Design review of a minibinder against a Chloroflexota pentapeptide repeat protein

The target was a pentapeptide repeat-containing protein from Chloroflexota, and the sequence used may represent a single domain of it.

Target sequence: MPSPRAGCRQDSDFVHPYVEAVTMQFTQNELYMLVNLSSGPLWLVGADLSGARLSRANLRGADLALCNLQNADLRGADLEGASLRGANLTGADLRNANLKGVTLDGATLENTRLHGAVMPDGSVVG

The site combined a helical face with neighbouring loops that offered nonpolar side chains and exposed backbone. The binder was a 91-residue minibinder that met this surface mainly through its second and third helices.

Starting binder sequence: MMEEVLKLAEELAKQAKSPLEREIFLLKVRFALENIEKNKERFKKMSKEEIKEIRESFERHARLYMESAGIEVDEKVIARLLEFFDSVLAE

Folding the sequences together gives this model.
């Protein structure tokens, strides 16, 4: 058991349920199962995926409309044909992601990293 | 109404080709229904055309979820899922 002295009062003091509910809709195990063990395109419309670890995820054809993807790690993710209509990608890392054929209407891309990404039209960000 | 639809999904999931596929199917359905509830106020402000597209996407993915789990597509369960979607927006 860690010592309670080191600025640590109780385990409940370090866990802030509000922060977890706001920043992650899924447990990490649930996200792993959806992304790595599920087959076929996912329907995640409106999901809170802020800060999600989705590098190299297979998200082909997924419906991610209206998702909160702020600060998500999507490096190398395959999003070909996905919908990101109205999604919030503020601060997301999309380096080397495949966005070919993605719908981005109304998406927020402020401070998004895109180096090496394949854009919806098939062009590569240099 | 969410609990009723989830009980139908639970019964349907008995057809899944493995316990893992059953668990994944139920997780996907639960998250979809929760997202519909969480986003109902946003949905109500969208155009009718946008909502129609989201609804069609929801139906299409529900069918794919059944198929990928090895579950025979059950049109009555699909109808109940769409009824849930519609009921959330009817407020």
């Amino acid at each position: 058991m860690p010592s309670p002295r080191a600025g640590c009062r109780q385990d409940s003091d370090f866990v802030h349920p509000y922060v977890e509910a706001v920043t992650m809709q899924f447990t990490q195990n649930e996200l792993y199962m959806l992304v790595n063990l599920s087959s076929g395109p996912l329907w995640l419309v409106g999901a809170d995926l802020s800060g999600a670890r989705l590098s190299r995820a297979n998200l082909r054809g997924a419906d991610l409309a209206l998702c909160n993807l702020q600060n998500a790690d999507l490096r190398g993710a395959d999003l070909e044909g996905a919908s990101l209509r109205g999604a919030n990608l503020t601060g997301a890392d999309l380096r080397n992601a495949n966005l070919k054929g993605v719908t981005l209407d109304g998406a927020t891309l402020e401070n998004t990293r895109l180096h090496g990404a394949v854009m919806p039209d098939g062009s590569v960000v240099g | 109404m969410m609990e009723e639809v989830l009980k139908l999904a639970e019964e349907l999931a008995k057809q899944a080709k493995s316990p893992l596929e059953r668990e994944i199917f139920l997780l996907k359905v639960r998250f979809a229904l929760e997202n519909i509830e969480k986003n109902k106020e946003r949905f109500k402000k969208m155009s009718k055309e946008e909502i129609k597209e989201i609804r069609e996407s929801f139906e299409r993915h529900a069918r794919l979820y059944m198929e990928s789990a090895g579950i025979e597509v059950d049109e009555k369960v699909i109808a109940r899922l769409l009824e849930f979607f519609d009921s959330v927006l009817a407020e």

The binder's second helix ran from target E30, M33, L34 and L37 past the loop residues F26, W43 and V45 to L66. Its third helix lay against target P41, L42, W43, V45 and D63. All structures and outcomes here are computed predictions, not laboratory measurements. Each step was compared with the parent sequence, meaning the best design up to that point.

Step 1 made the binder edits I24->E, F31->V, F58->Y and S68->Q, and predicted affinity fell sharply. In the parent sequence, I24 had rested against target L37 and S38, F31 against target F26, E30 and L34, and F58 against target W43, while S68 only grazed target S39. The variant could not be placed reliably. A charge beside a leucine and the loss of a large ring were plausible costs, but no single edit could be blamed.

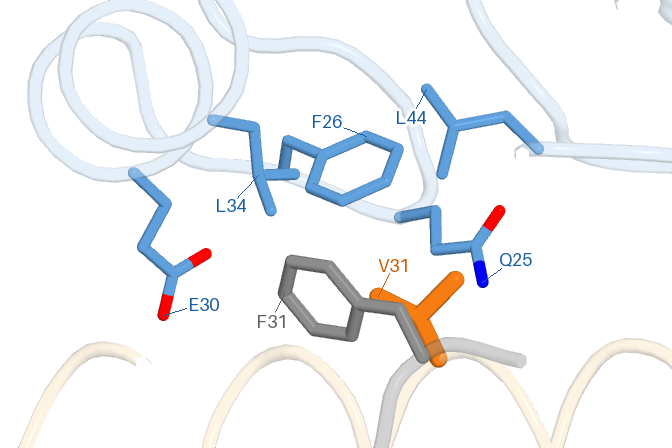
Binder edit F31->V near target F26, E30 and L34, with the old side chain in gray, the new one in orange and target residues in blue. Dashes in these pictures mark polar contacts in a single prediction; some don't hold up in repeat predictions, and the text doesn't count them.

Step 2 combined L27->M, N39->L, F43->L and F58->L, leaving predicted affinity about the same. Binder M27 added target M33 to its contacts, and L58 still lay against target W43. Binder L39 traded a hydrogen bond to the target G46 backbone for contact with V45, which binder L43 no longer reached. The salt bridge from binder R30 to target E30 disappeared as backbone hydrogen bonds formed elsewhere. Gains and losses may have cancelled, and the edits were not kept.

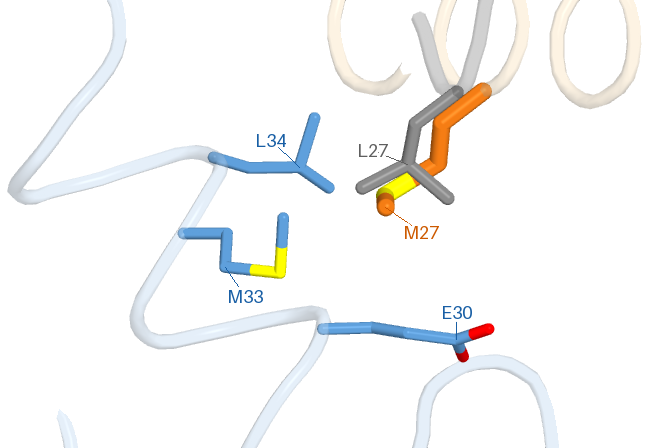
Binder edit L27->M with target E30, M33 and L34.

In step 3, F43->M and F58->E were expected to hurt badly. The two phenylalanines had covered target V45 and W43, respectively, and no dependable arrangement emerged without them. Burying a carboxylate beside a tryptophan is generally costly, which made E58 the likelier cause, although it was not tested alone.

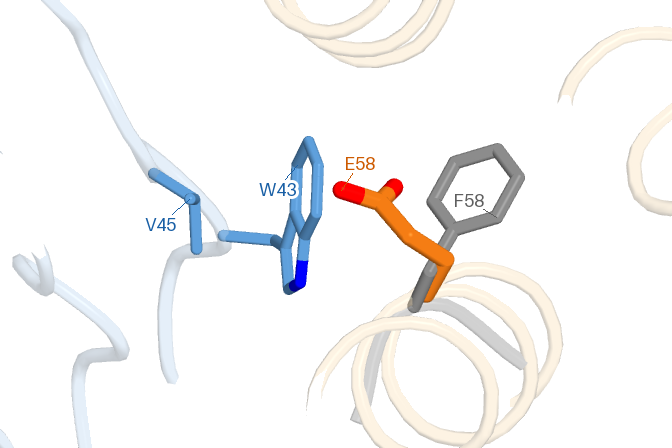
Binder edit F58->E beside target W43 and V45, with the variant laid onto the earlier design's pose.

Step 4 tried F31->Y and S68->I, and predicted affinity held level. Binder Y31 stayed against target F26 but exchanged E30 and L34 for L44 and A47, suggesting room for a ring in more than one orientation. Binder I68 only brushed target S39 and G40, so its added nonpolar surface found little to cover. The parent sequence stayed as it was.

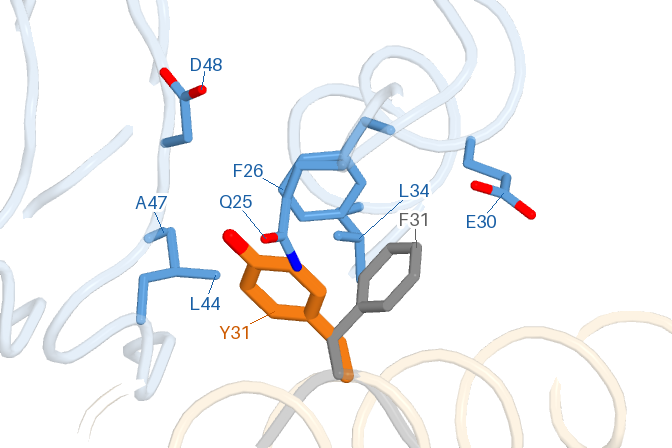
Binder edit F31->Y among target F26, E30, L34, L44 and A47.

Step 5 introduced L27->V, R30->L, F31->Y and K38->R, with no appreciable change in predicted affinity. The shorter V27 kept target L34 but lost E30, and binder Y31 shifted as before. Binder L30 gave up the salt bridge and lay against target H16 and V19, while binder R38 reached target T23. The salt bridge therefore seemed replaceable, but the new contacts gave no reason to keep these edits.

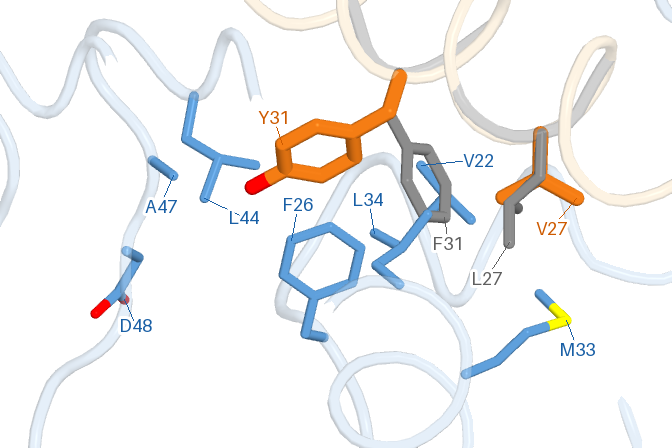
Binder edits F31->Y and L27->V near target F26, L34, L44 and A47, with the old binder laid onto the new pose.

With L27->H, I36->M, R42->Y and I54->Y in step 6, predicted affinity fell steeply. The original residues had spanned the site, with L27 on target E30 and L34, I36 on target W43, R42 on target L66 and I54 on target V45. Reshaping so many contacts at once may have spoiled the fit, but the modelled complex was too uncertain to show how.

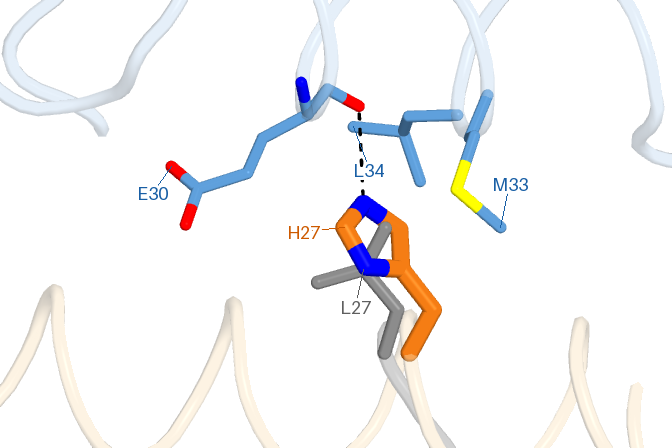
Binder edit L27->H beside target E30, M33 and L34.

Step 7 paired R42->Q with S68->D and was expected neither to help nor to hurt. Binder Q42 still touched target L66 but lost the arginine's hydrogen bond to its backbone, while binder K38 gained one to target Q25. Binder D68 remained at the fringe, near target S39 and G40. These looked like minor exchanges at the rim, and neither edit was carried forward.

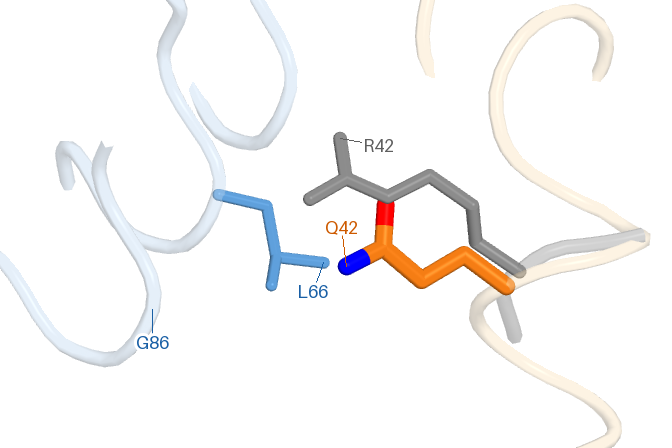
Binder edit R42->Q with target L66 and G86.

Step 8 made E23->Y and A32->P, and predicted affinity fell. Binder Y23 kept target M33 and added a hydrogen bond to E30, and binder P32 still met target W43. However, binder K28 lost its hold on target S38 and L42, and the R30 salt bridge broke. Proline lacks the backbone NH that a helix needs, so distortion of the second helix was a reasonable, unproven explanation.

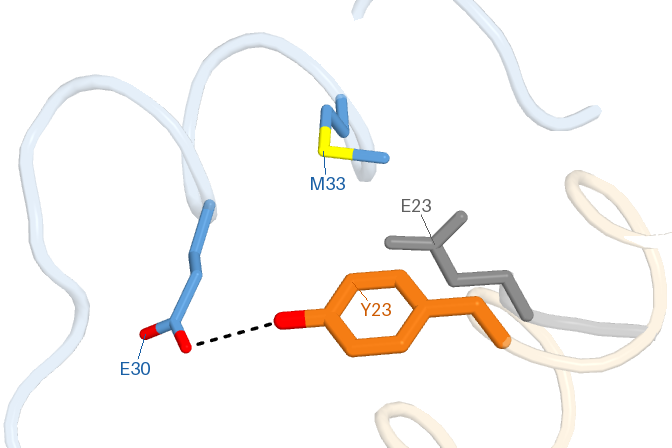
Binder edit E23->Y next to target E30 and M33.

The edits of step 9, L27->N, I36->F, R42->F and F58->V, were expected to hurt severely. Binder I36 and F58 had both pressed on target W43, and now one grew while the other shrank. A polar amide also replaced the leucine facing target L34, and F42 could not make the arginine's hydrogen bond to target L66. Any of these could have contributed, since no trustworthy binding geometry was obtained to distinguish them.

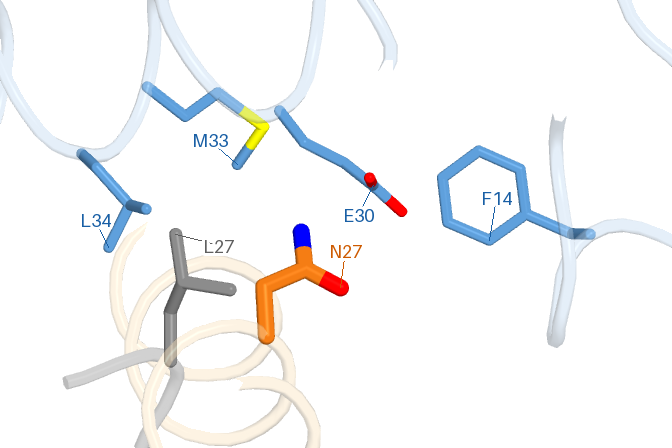
Binder edit L27->N near target E30, M33 and L34.

Predicted affinity was essentially unchanged by L27->I and S57->T in step 10. Binder I27 retained target E30 and L34 and added M33, while the hydroxyl of binder T57 preserved the hydrogen bonds to target W43 and D63. Both edits conserved the original chemistry, which probably explained the result. Neither was adopted.

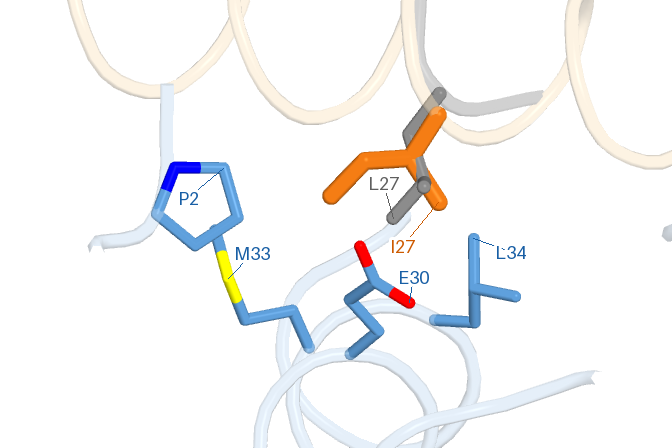
Binder edit L27->I with target E30, M33 and L34.

Step 11 shortened two side chains through R42->A and F43->V, and predicted affinity stayed about where it was. Their respective contacts with target L66 and V45 gave way to a light touch on L66, while binder M46 and E50 came against target R85. This end of the interface appeared able to rearrange at little cost. The starting design remained the parent sequence.

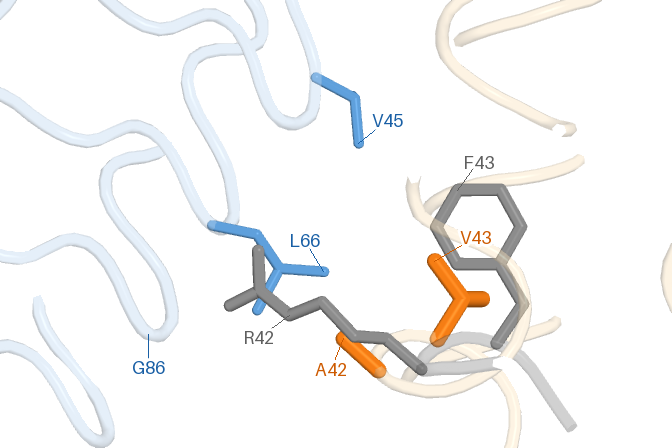
Binder edits R42->A and F43->V near target V45, L66 and G86.

Step 12 made N35->L and S68->D, and predicted affinity rose. Binder N35 had hydrogen-bonded to target Q25 and the V45 backbone. Leucine gave up those bonds, kept target A47 and settled against W43 and L44. Burying nonpolar surface there may have been worth more than polar bonds that compete with water. Binder D68 hardly met the target and had brought no evident gain in step 7, which pointed toward L35 without isolating it. Both edits entered the parent sequence.

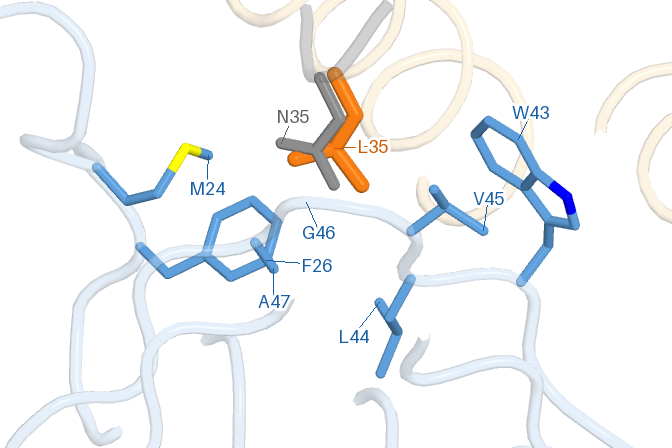
Binder edit N35->L among target F26, W43, L44, V45 and A47.

In step 13, L35->M, F43->L, F58->L and Y65->Q were together expected to hurt. Binder M35 only skimmed the target loop where leucine had sat closely. Binder Q65 lost the tyrosine's contact with target L42 and its hydrogen bond to the W43 backbone. A new salt bridge from binder E50 to target R85 did not make up the difference. Since step 2 had tolerated both new leucines, positions 35 and 65 were the stronger suspects.

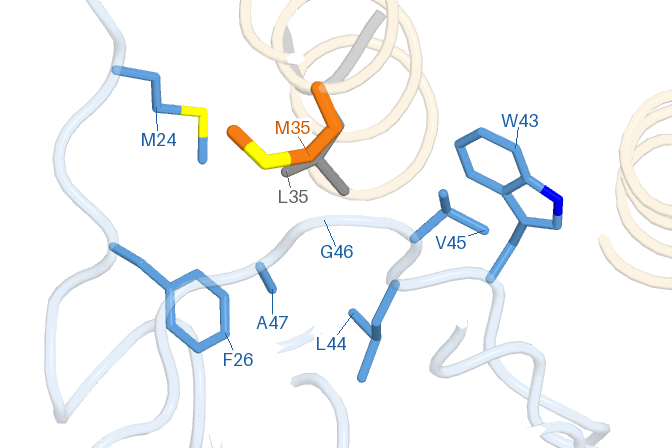
Binder edit L35->M beside target W43, L44, V45, G46 and A47.

Step 14 tried I36->N and S57->V, and predicted affinity fell a long way. Binder N36 scarcely reached target W43, which isoleucine had covered. Binder V57 touched target W43 and D63 but could not hydrogen-bond to them, and binder I54 moved from target V45 to W43. The pair probably mismatched the tryptophan's surroundings, removing nonpolar cover from its ring and a partner from its polar group.

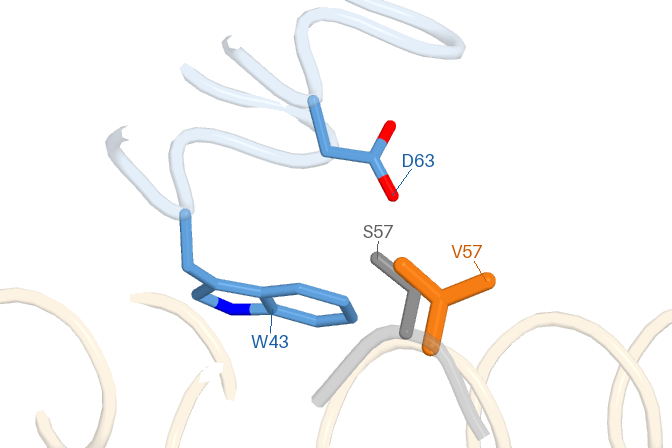
Binder edit S57->V with target W43 and D63.

Step 15 combined I24->L, F31->K, K38->A and H61->F, a set that was expected to help. Binder L24 added target M33 to L37 and S38. Binder K31 lost target L34 but stayed against F26, formed a salt bridge with E30 and hydrogen-bonded to the Q25 backbone, a setting suited to lysine's long hydrocarbon stem and charged tip. Binder F61 lost a hydrogen bond to the target L42 backbone but kept P41, L42 and W43 and reached D63. Binder position 38 remained marginal. The gain could not be assigned to one edit, and all four joined the parent sequence.

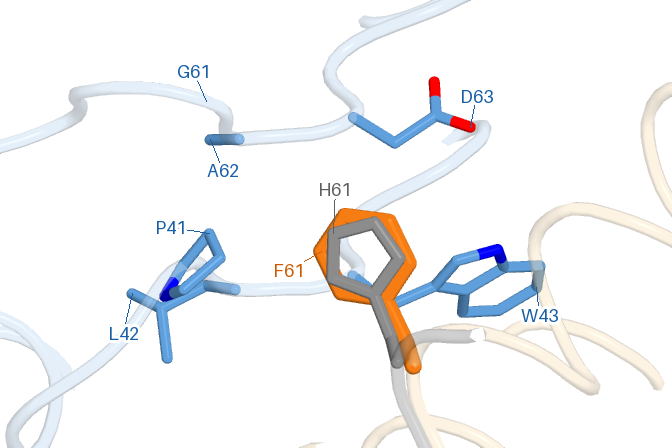
Binder edit H61->F among target P41, L42, W43 and D63.

After F43->Y and F61->Y in step 16, predicted affinity was much the same. Binder Y61 kept the ring's contacts and added a hydrogen bond to the target G61 backbone. Binder Y43 loosened from target V45, however, and binder L35 lost target W43. These shifts may have offset the new bond, and the parent sequence was retained.

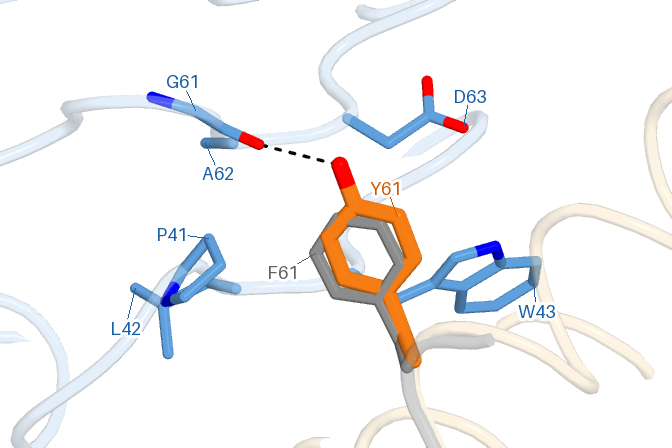
Binder edit F61->Y near target P41, L42, W43, G61 and D63.

Step 17 made R30->S, F58->L, F61->Y and L64->F, with no clear effect on predicted affinity. Binder S30 lost the salt bridge to target E30, while binder L58 maintained contact with target W43. Binder Y61 again bonded to the target G61 backbone, and F64 sat more firmly on target P41. Elsewhere, binder L35 lost target F26 and binder I54 lost target V45. The exchange appeared even, and the edits were set aside.

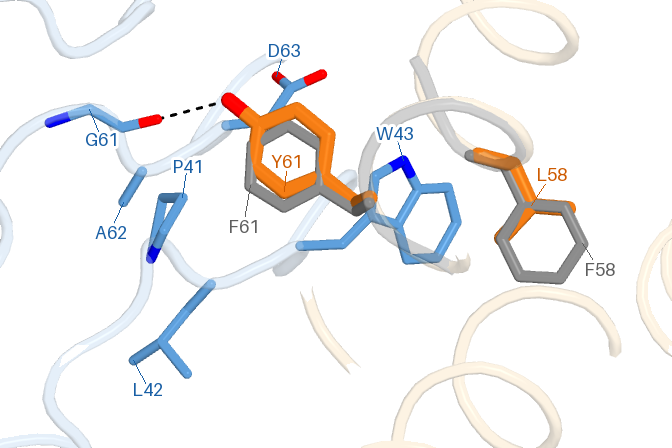
Binder edits F61->Y and F58->L with target P41, L42, W43, G61 and D63.

The best design overall came from step 15. It carried N35->L and S68->D from step 12 together with I24->L, F31->K, K38->A and H61->F. Its predicted affinity was far above that of the starting design, and its interface was modelled with confidence.

Final binder sequence: MMEEVLKLAEELAKQAKSPLERELFLLKVRKALELIEANKERFKKMSKEEIKEIRESFERFARLYMEDAGIEVDEKVIARLLEFFDSVLAE

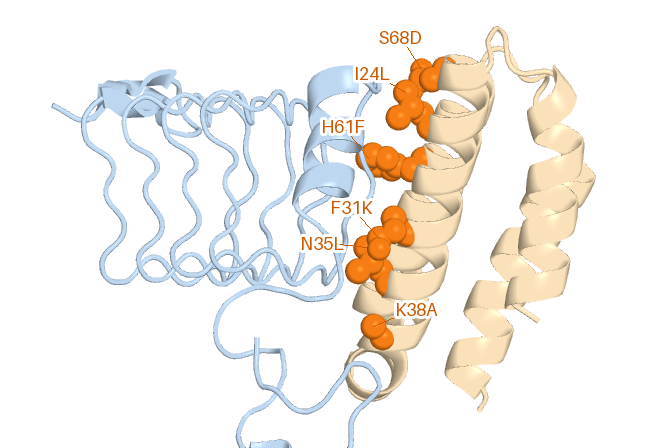
The whole final complex, with the target in pale blue, the binder in pale orange and side chains that differ from the start as orange spheres.

Taken together, the predictions favored a binder built around target W43, although grouped edits left each positional preference an inference. Binder A32, L35, I36 and F58 supplied nonpolar cover, with leucine also tolerated at 58. The favored arrangement included phenylalanine or tyrosine at 61, serine or threonine at 57 to bond with target W43 and D63, and tyrosine at 65 to reach the target W43 backbone. Binder I54 covered the adjacent target V45.

Toward the target helix, the predictions favored an aliphatic residue at binder position 24 and leucine, isoleucine, methionine or valine at 27. In the best design, binder K28 bonded to target S38, and binder K31 served both target F26 and E30. Binder positions 30, 38, 39, 42, 43 and 68 were more forgiving. The changes to avoid, each seen only alongside other edits, were a negative charge at 24 or 58, a polar residue at 27, valine at 31, proline at 32, valine or tyrosine at 58, replacement of I36 or I54, and loss of the hydrogen bonds from 57 or 65.